# Fitting an antibody to a helical site on a YlbF family regulator

How does an antibody grip a surface that is both charged and greasy? This largely helical site on a YlbF family regulator from Bacillota mixes acids and lysines with aromatic and aliphatic side chains. A binder must cover the nonpolar parts while compensating any polar group it strips of water.

The target sequence: MKQLNHSLDYAKKINDYLLNLEVIKEYQKYEKIIHQDNKIIELEAKIKAYQKKIVNQKANQDENVVETIEEYQKIKNDFENHPIVVNYLYLKEEVDEILQSITSYINGQLLK

The starting antibody Fv: VH: EVTLKESGPALVKPTQTLTLTCTFSGFSLSRPGIGVGWIRQPPGKALEWLANIWSTDNKYYNPSLKNRLTISKDTSKNQVVLTMTNMDPVDTATYYCARIIYKGFDVWGQGTMVTVSS VL: DIQMTQSPSSLSASVGDRVTITCLASEDISRMLAWYQQKPGKAPKLLIYAAFNLKSGVPSRFSGSGSGTDYTLTISSLQPEDFATYYCQQGYKNLLTFGGGTKVEIK

Backbone model:
Amino acid sequence: MKQLNHSLDYAKKINDYLLNLEVIKEYQKYEKIIHQDNKIIELEAKIKAYQKKIVNQKANQDENVVETIEEYQKIKNDFENHPIVVNYLYLKEEVDEILQSITSYINGQLLK
Amino acid sequence: EVTLKESGPALVKPTQTLTLTCTFSGFSLSRPGIGVGWIRQPPGKALEWLANIWSTDNKYYNPSLKNRLTISKDTSKNQVVLTMTNMDPVDTATYYCARIIYKGFDVWGQGTMVTVSS
Amino acid sequence: DIQMTQSPSSLSASVGDRVTITCLASEDISRMLAWYQQKPGKAPKLLIYAAFNLKSGVPSRFSGSGSGTDYTLTISSLQPEDFATYYCQQGYKNLLTFGGGTKVEIK
């Protein structure tokens, strides 16, 4: 118990450091924006509807599935190239790299 | 350190095609959310955005110049190329390339002056 | 496409003055606005991103504010090195636009 509480104190210090990084603050901001933006929510809903339609059309051997896939790809492209989504993906990659570097350092020290 | 440098002709005759190359280092166009853009500035005038190319190869052009502009990239060479057709003396400007991320254009090249005259 | 109206086009000020520059977007840009400083013969430099975040190394006398369509750059106490032209730029749409610029001159 005492050793676990001591380790949690250091984990809290790491977390406090991370939460004060500019890139992590911006990531958290975009995480909220992406879930609240009406245009992005609409695009996500359309993507899910098209995915469901394509699955049903393939199961029923519907010849219109080719046209539906083309429409799906246009909407998916609009979503993935939306400036909010593009910025979110950049920030996510930066955050993932920071977290991976911490994990890799710790694992490297444990193997010494 | 992130750097970008513009290269191309200093002088172009009217009606000719301008080709500019942006060579950059310290980053790669192989991950999402990074792009390179071109911006020009006529002497004593405001900045004018020309085009962006993103790591996904998505391309965007200033609507008033769209029919004259082509942007492309070579990720292995760390280069972005802008081509502008049918040059005119009003296109005389300093041409910049710059990296774009979520902050905007966060690193700029020094610019290259292009003069269009006969 | 989004139009950016920047004002004033020029201003004269003395060292120590408070300077305010505004940008008006033709539609809501969700604070996806950058401010740039440009000195004669040099490339622009990013000062502020996302309407109010100072880029690393930018002095704290620079601040940004605003939301929706209305945005402001403020220099709280003008220094000799701040005499330059300032530009705003929206990044909300993929078709980017700059403001017309504001030249800040010594009085």
């Amino acid at each position: 118990m005492k050793q676990l509480n001591h380790s949690l104190d250091y984990a809290k210090k790491i977390n406090d450091y991370l939460l004060n990084l500019e890139v992590i603050k911006e990531y958290q901001k975009y995480e909220k924006i992406i879930h609240q933006d009406n245009k992005i929510i609409e695009l996500e809903a359309k993507i899910k509807a098209y995915q469901k339609k394509i699955v049903n059309q393939k199961a029923n051997q519907d010849e219109n599935v080719v046209e539906t896939i083309e429409e799906y790809q246009k909407i998916k492209n609009d979503f993935e190239n939306h400036p909010i989504v593009v910025n979110y993906l950049y920030l996510k990659e930066e955050v993932d790299e920071i977290l991976q570097s911490i994990t890799s350092y710790i694992n490297g020290q444990l193997l010494k | 350190e992130v750097t970008l440098k513009e290269s191309g002709p200093a002088l172009v005759k009217p009606t000719q095609t301008l080709t500019l190359t942006c060579t950059f280092s310290g980053f790669s166009l192989s991950r999402p959310g990074i792009g390179v853009g071109w911006i020009r500035q006529p002497p004593g005038k405001a900045l004018e955005w020309l085009a962006n190319i993103w790591s996904t190869d998505n391309k965007y052009y200033n609507p008033s110049l769209k029919n004259r502009l082509t942007i492309s990239k070579d990720t292995s060479k760390n280069q972005v190329v802008l081509t502008m057709t049918n040059m005119d003396p009003v296109d005389t400007a300093t041409y910049y390339c710059a990296r774009i991320i979520y902050k905007g254009f966060d690193v700029w090249g020094q610019g290259t002056m292009v003069t269009v005259s006969s | 496409d989004i139009q950016m109206t920047q004002s004033p086009s020029s201003l004269s000020a003395s060292v120590g003055d408070r300077v305010t520059i505004t940008c008006l977007a033709s539609e809501d840009i969700s604070r996806m606005l950058a401010w740039y400083q440009q000195k004669p013969g040099k490339a622009p430099k990013l000062l502020i991103y996302a309407a109010f975040n100072l880029k690393s190394g930018v002095p704290s006398r620079f601040s940004g504010s605003g939301s929706g369509t209305d945005y402001t750059l403020t220099i709280s106490s003008l220094q000799p090195e701040d005499f330059a032209t300032y530009y705003c730029q929206q990044g909300y749409k993929n078709l980017l636009t700059f403001g017309g610029g504001t030249k800040v001159e010594i009085k």

H: and L: mark the antibody's heavy and light chains, and unprefixed residues belong to the target. Numbering is sequential along each chain. All structures and outcomes here come from computation, with no experimental test.

## 1. L:R31L

Problem: L:Arg31, in CDR-L1, has no steady contact with the target. Does L:R31L raise, lower or preserve predicted binding?

Solution: It lowers it, so the starting design remains the current lead. The variant cannot be placed reliably on the target, and the original contacts do not explain the loss.

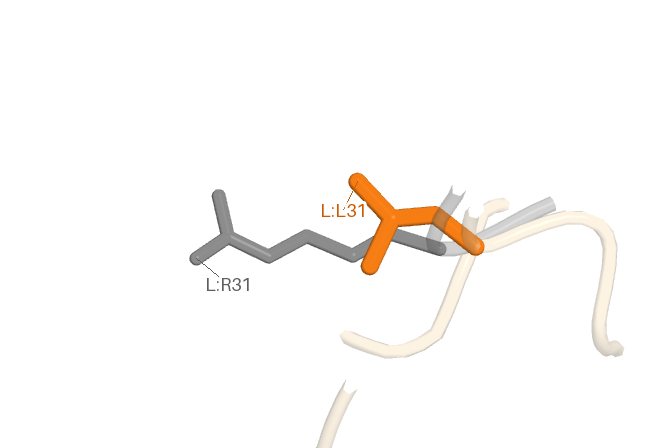
L:R31L is laid onto the earlier pose, old side chain gray and new orange, with no target residue (blue in other close-ups) near enough to draw. Each close-up shows one of several predicted models, with close polar atoms joined by dashes; the text follows the consensus of the predictions, so the two can differ.

## 2. L:Y92L

Problem: L:Tyr92, in CDR-L3, grazes Asp37, Pro83 and Ile84. Is predicted binding preserved in the L:Y92L variant?

Solution: No, it is reduced, and tyrosine stays. No dependable pose emerges, but leucine lacks both ring and hydroxyl, which may suit a spot where an acid adjoins nonpolar residues.

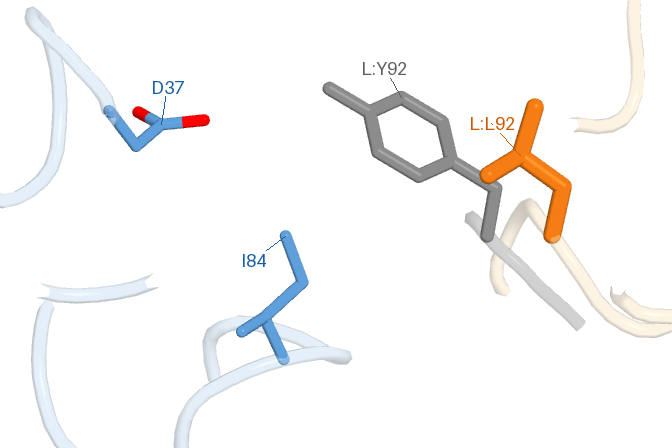
L:Y92L is shown with the target's Asp37 and Ile84.

## 3. L:Y49H

Problem: The framework residue L:Tyr49 hydrogen-bonds to Glu22 and rests against both Glu22 and Glu26. What is the expected binding outcome of L:Y49H?

Solution: Binding is expected to diminish, so the change is dropped. The new contacts are uncertain, though the shorter histidine may fail to reach Glu22.

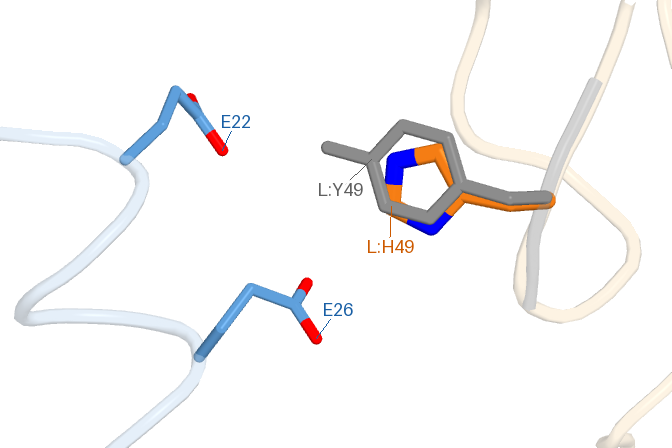
L:Y49H is shown with the target's Glu22 and Glu26.

## 4. H:G33E and H:Y60G

Problem: H:Gly33, in CDR-H1, brushes Val86 and Tyr90, while H:Tyr60, in CDR-H2, just reaches Asn81. Do H:G33E and H:Y60G together raise, lower or preserve predicted binding?

Solution: They lower it sharply, and neither is kept. The complex has no trustworthy pose. Glutamate may crowd a helix that already carries acids, or removing the tyrosine ring may loosen CDR-H2; the two effects cannot be separated.

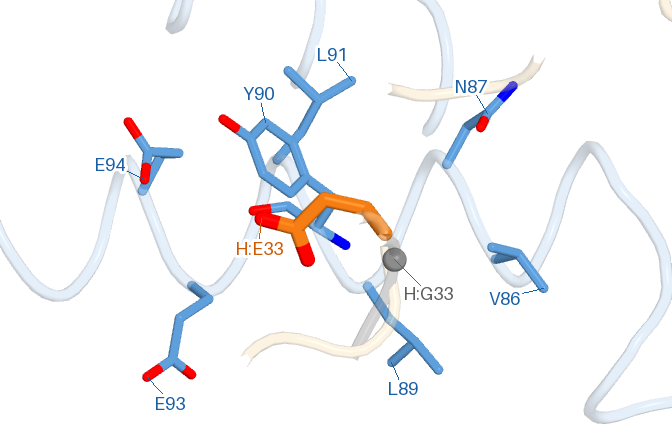
H:G33E is laid onto the earlier pose near target residues including Val86, Tyr90, Glu93 and Glu94.

## 5. H:I101P

Problem: H:Ile101, in CDR-H3, lies against Tyr90. Is predicted binding preserved with H:I101P?

Solution: No, it is greatly reduced, and isoleucine stays. The bound geometry is unresolved. Proline restricts the backbone and removes its amide hydrogen, so it plausibly distorts the loop as well as weakening the contact with Tyr90.

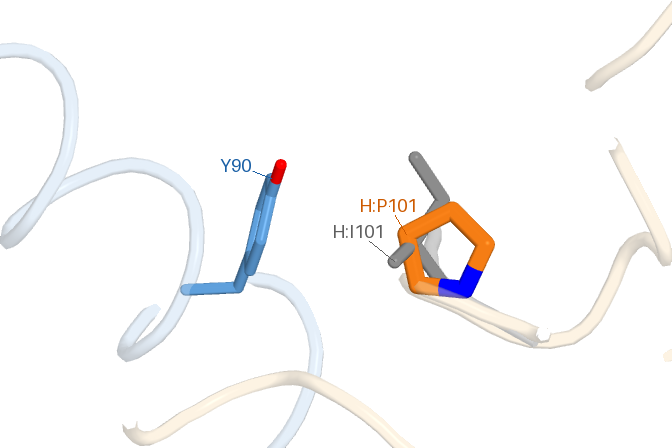
H:I101P is laid onto the earlier pose beside the target's Tyr90.

## 6. H:W54M

Problem: H:Trp54, in CDR-H2, leans on Val86. What is the expected binding outcome of H:W54M?

Solution: Weaker binding is predicted, and the current lead stands. Without a reliable pose, we can only suggest that flexible methionine is a poor substitute for the broad, rigid indole.

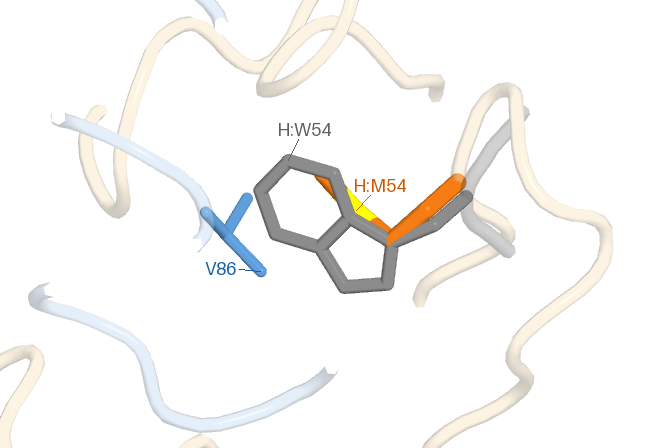
H:W54M is laid onto the earlier pose beside the target's Val86.

## 7. H:R31Y and H:G33F

Problem: In CDR-H1, H:Arg31 forms salt bridges with Glu94 and Glu97, hydrogen-bonds to the Tyr90 backbone, and lies along Tyr90, Glu93 and Glu94. H:Gly33 skims Val86 and Tyr90. Do H:R31Y and H:G33F raise, lower or preserve predicted binding?

Solution: They lower it greatly, and both are discarded. No convincing pose results. Tyrosine cannot replace the salt bridges, and phenylalanine may not fit where glycine sits, so either change could be responsible.

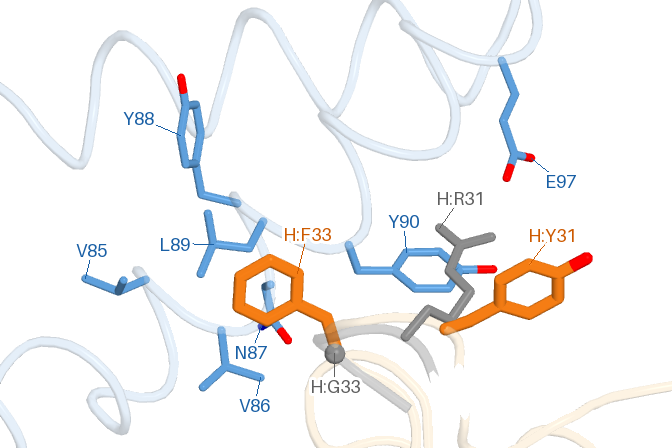
H:R31Y and H:G33F are laid onto the earlier pose near target residues including Val86, Tyr90 and Glu97.

## 8. H:T56K and L:Y92G

Problem: H:Thr56, in CDR-H2, lightly touches Asn81, as L:Tyr92 does Asp37, Pro83 and Ile84. Is predicted binding preserved with H:T56K and L:Y92G?

Solution: No, it falls steeply, and neither change is carried forward. The new contacts cannot be assigned. Losing L:Tyr92 probably contributes, given variant 2, but the lysine's share is unknown.

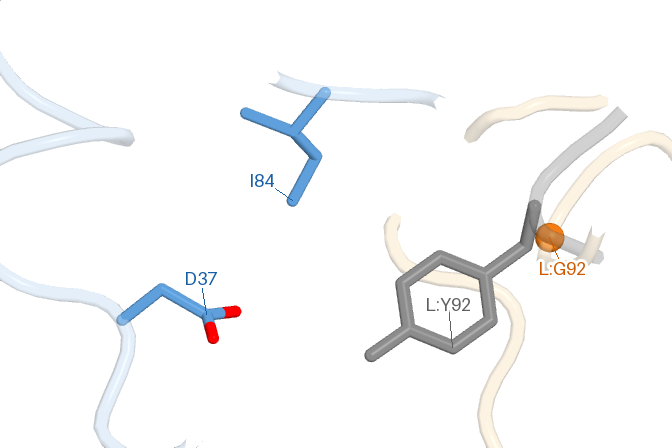
L:Y92G is laid onto the earlier pose with the target's Asp37 and Ile84.

## 9. L:K93T

Problem: L:Lys93, in CDR-L3, makes only glancing contact with Pro83. What is the expected binding outcome of L:K93T?

Solution: Much stronger binding is predicted, and this variant becomes the current lead. Threonine also only grazes Pro83, but L:Ser30 and L:Tyr92 now hydrogen-bond to Asp37, and the tyrosine settles against that acid. Meanwhile, H:Trp54 loses its packing against Val86. The β-branched threonine may act indirectly, favoring a loop shape that presents its neighbors better.

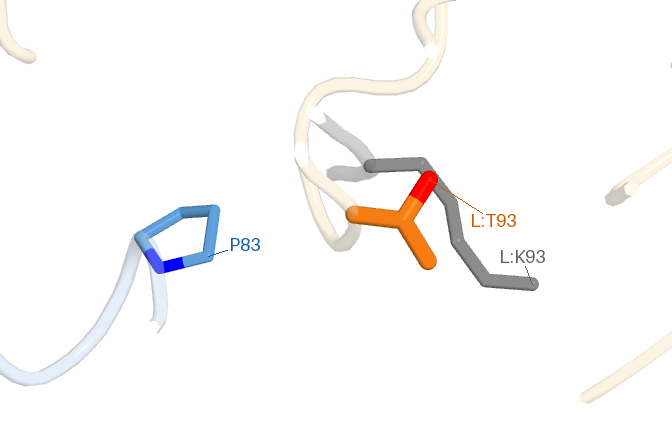
L:K93T is shown with the target's Pro83.

## 10. L:R31L and L:G91Y

Problem: L:Arg31 still has no steady partner, and L:Gly91, in CDR-L3, brushes Pro83. Does adding L:R31L and L:G91Y raise, lower or preserve predicted binding?

Solution: It raises it, and both changes join the current lead. L:Leu31 makes no steady contact, while L:Tyr91 lightly touches Tyr30, Pro83 and Asn87. The salt bridge from H:Lys103 to Glu22 disappears, as does the packing of L:Tyr49 against Glu26. The new ring may fill spare space. Although L:R31L alone fares worse in variant 1, the background differs, so the tyrosine cannot take sole credit.

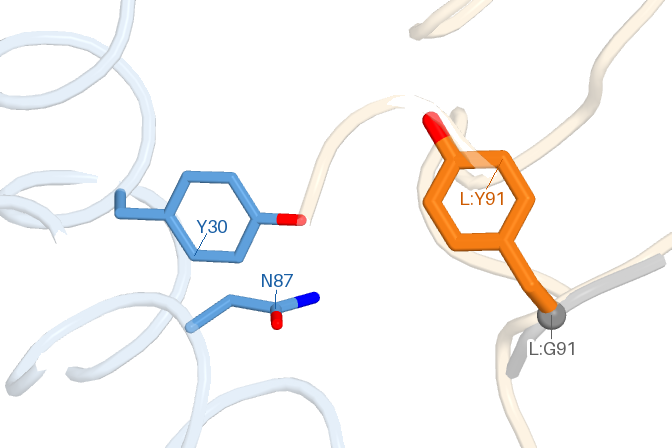
L:G91Y is shown with the target's Tyr30 and Asn87.

## 11. L:F52D

Problem: L:Phe52, in CDR-L2, has no lasting contact with the target. Is predicted binding preserved with L:F52D?

Solution: It is preserved and improved, so the change is kept. L:Asp52 forms a salt bridge with Lys29. H:Tyr102 gains hydrogen bonds to Glu26 and, through its own backbone, to Tyr30, while L:Leu31 meets Ile33. H:Arg31 stops packing against Glu94, and L:Asn53 loses its hydrogen bond to Glu26. The likely benefit comes from trading an idle nonpolar ring for a complementary charge.

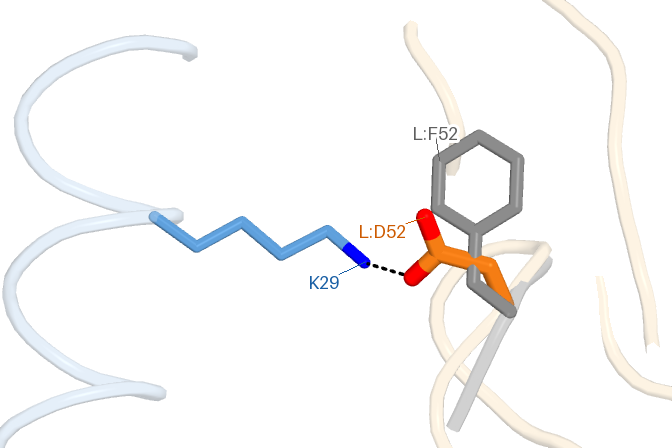
L:F52D is shown with the target's Lys29.

## 12. L:E27N

Problem: L:Glu27, in CDR-L1, forms a salt bridge with Lys39. What is the expected binding outcome of L:E27N?

Solution: Binding is expected to stay about the same, and the current lead keeps glutamate. Asparagine finds no steady partner, and L:Tyr92 no longer rests on Lys39. Perhaps water competes well enough for this ion pair that it contributes little.

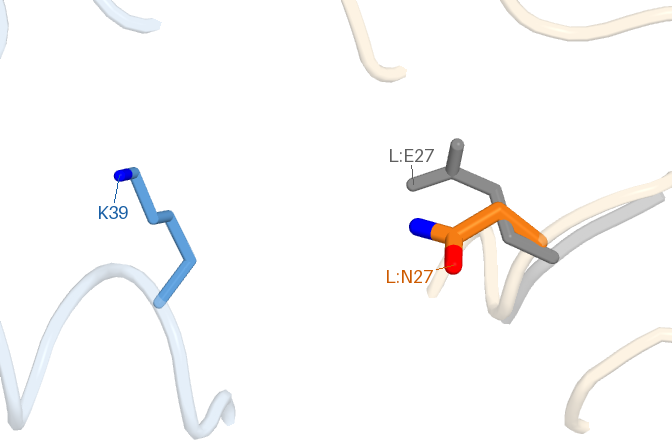
L:E27N is shown with the target's Lys39.

## 13. H:Y102R

Problem: H:Tyr102, in CDR-H3, nestles among Glu26, Asn87, Tyr90 and Leu91, hydrogen-bonding to Glu26 and, by its backbone, to Tyr30. Does H:Y102R raise, lower or preserve predicted binding?

Solution: It lowers it sharply, and tyrosine stays. Arginine forms salt bridges with Glu26 and Glu94, bonds through its backbone to Asn87, and still touches Asn87 and Leu91. However, the Tyr90 and Tyr30 contacts vanish, and H:Arg31 loses its hold on Tyr90 and Glu93. New charge pairs apparently cannot repay the lost aromatic packing and the disturbance nearby.

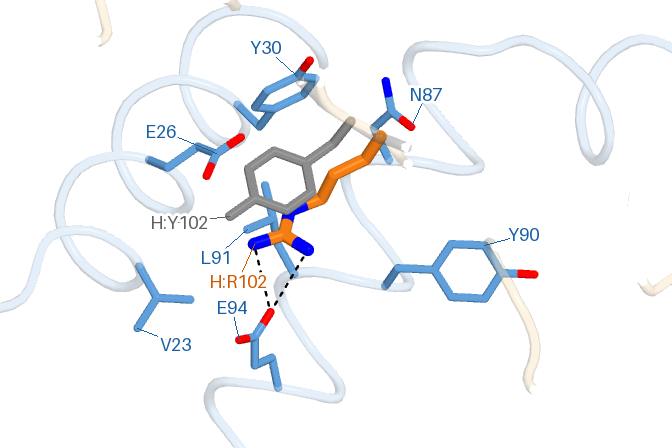
H:Y102R is shown among target residues including Glu26, Asn87, Tyr90, Leu91 and Glu94.

## 14. L:A50E and L:N94L

Problem: The backbone of L:Ala50, in CDR-L2, hydrogen-bonds to Lys29. L:Asn94, in CDR-L3, bonds to the Asn81 backbone and sits against Pro83. Is predicted binding preserved with L:A50E and L:N94L?

Solution: No, it is greatly reduced, and both are dropped. L:Glu50 keeps the backbone bond, forms a salt bridge with Lys29 and presses on Lys29 and Tyr30, but lies near the like-charged Glu26. L:Leu94 retains only the Pro83 contact.

Elsewhere, H:Lys103 regains Glu22, L:Asn53 switches from Lys29 to Glu26, H:Tyr102 loses its hydrogen bond to Glu26, and L:Met32 leaves Pro83. Charge repulsion and the missing Asn81 bond are both plausible causes.

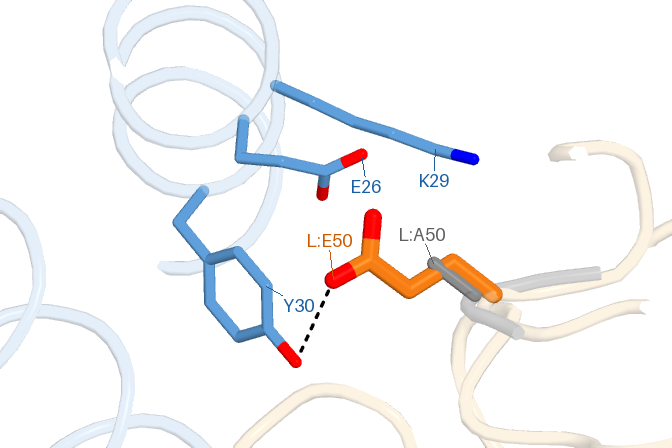
L:A50E is shown with the target's Glu26, Lys29 and Tyr30.

## 15. H:N58S

Problem: H:Asn58, in CDR-H2, hydrogen-bonds to Asn81. What is the expected binding outcome of H:N58S?

Solution: Predicted binding is essentially unchanged, and the current lead stands. The shorter serine only brushes Asn81, suggesting that this hydrogen bond adds little.

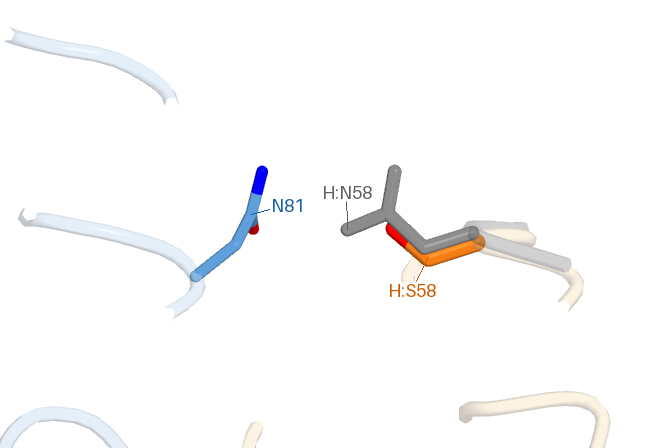
H:N58S is shown with the target's Asn81.

## What this target wants

The best design overall is variant 11, which carries L:R31L, L:F52D, L:G91Y and L:K93T. Its interface is modelled with confidence, and its predicted binding is far better than that of the starting design.

Its sequence: VH: EVTLKESGPALVKPTQTLTLTCTFSGFSLSRPGIGVGWIRQPPGKALEWLANIWSTDNKYYNPSLKNRLTISKDTSKNQVVLTMTNMDPVDTATYYCARIIYKGFDVWGQGTMVTVSS VL: DIQMTQSPSSLSASVGDRVTITCLASEDISLMLAWYQQKPGKAPKLLIYAADNLKSGVPSRFSGSGSGTDYTLTISSLQPEDFATYYCQQYYTNLLTFGGGTKVEIK

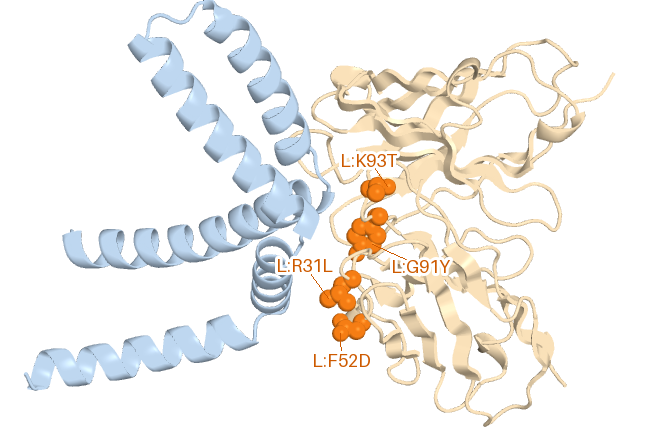
The final complex shows the target in pale blue and the binder in pale orange, with side chains that differ from the start as orange spheres.

On the heavy chain, the predictions favor aromatic H:Tyr102 between Glu26 and Tyr90, with positively charged H:Arg31 reaching Glu94. On the light chain, they favor tyrosines that both pack and hydrogen-bond: L:Tyr49 at Glu22 and Glu26, and L:Tyr92 at Asp37. They also favor acidic L:Asp52 facing Lys29, compact L:Thr93 and, taken as a pair, nonpolar L:Leu31 and aromatic L:Tyr91. The polar contacts of L:Glu27 and H:Asn58 appear dispensable.

The predictions argue against proline at H:101, methionine at H:54 and arginine at H:102. Less certainly, since the evidence comes from paired changes, they favor keeping H:Gly33 and L:Ala50 small and L:Asn94 able to hydrogen-bond. An added charge seems to help where it finds a partner without displacing good packing or approaching a like charge.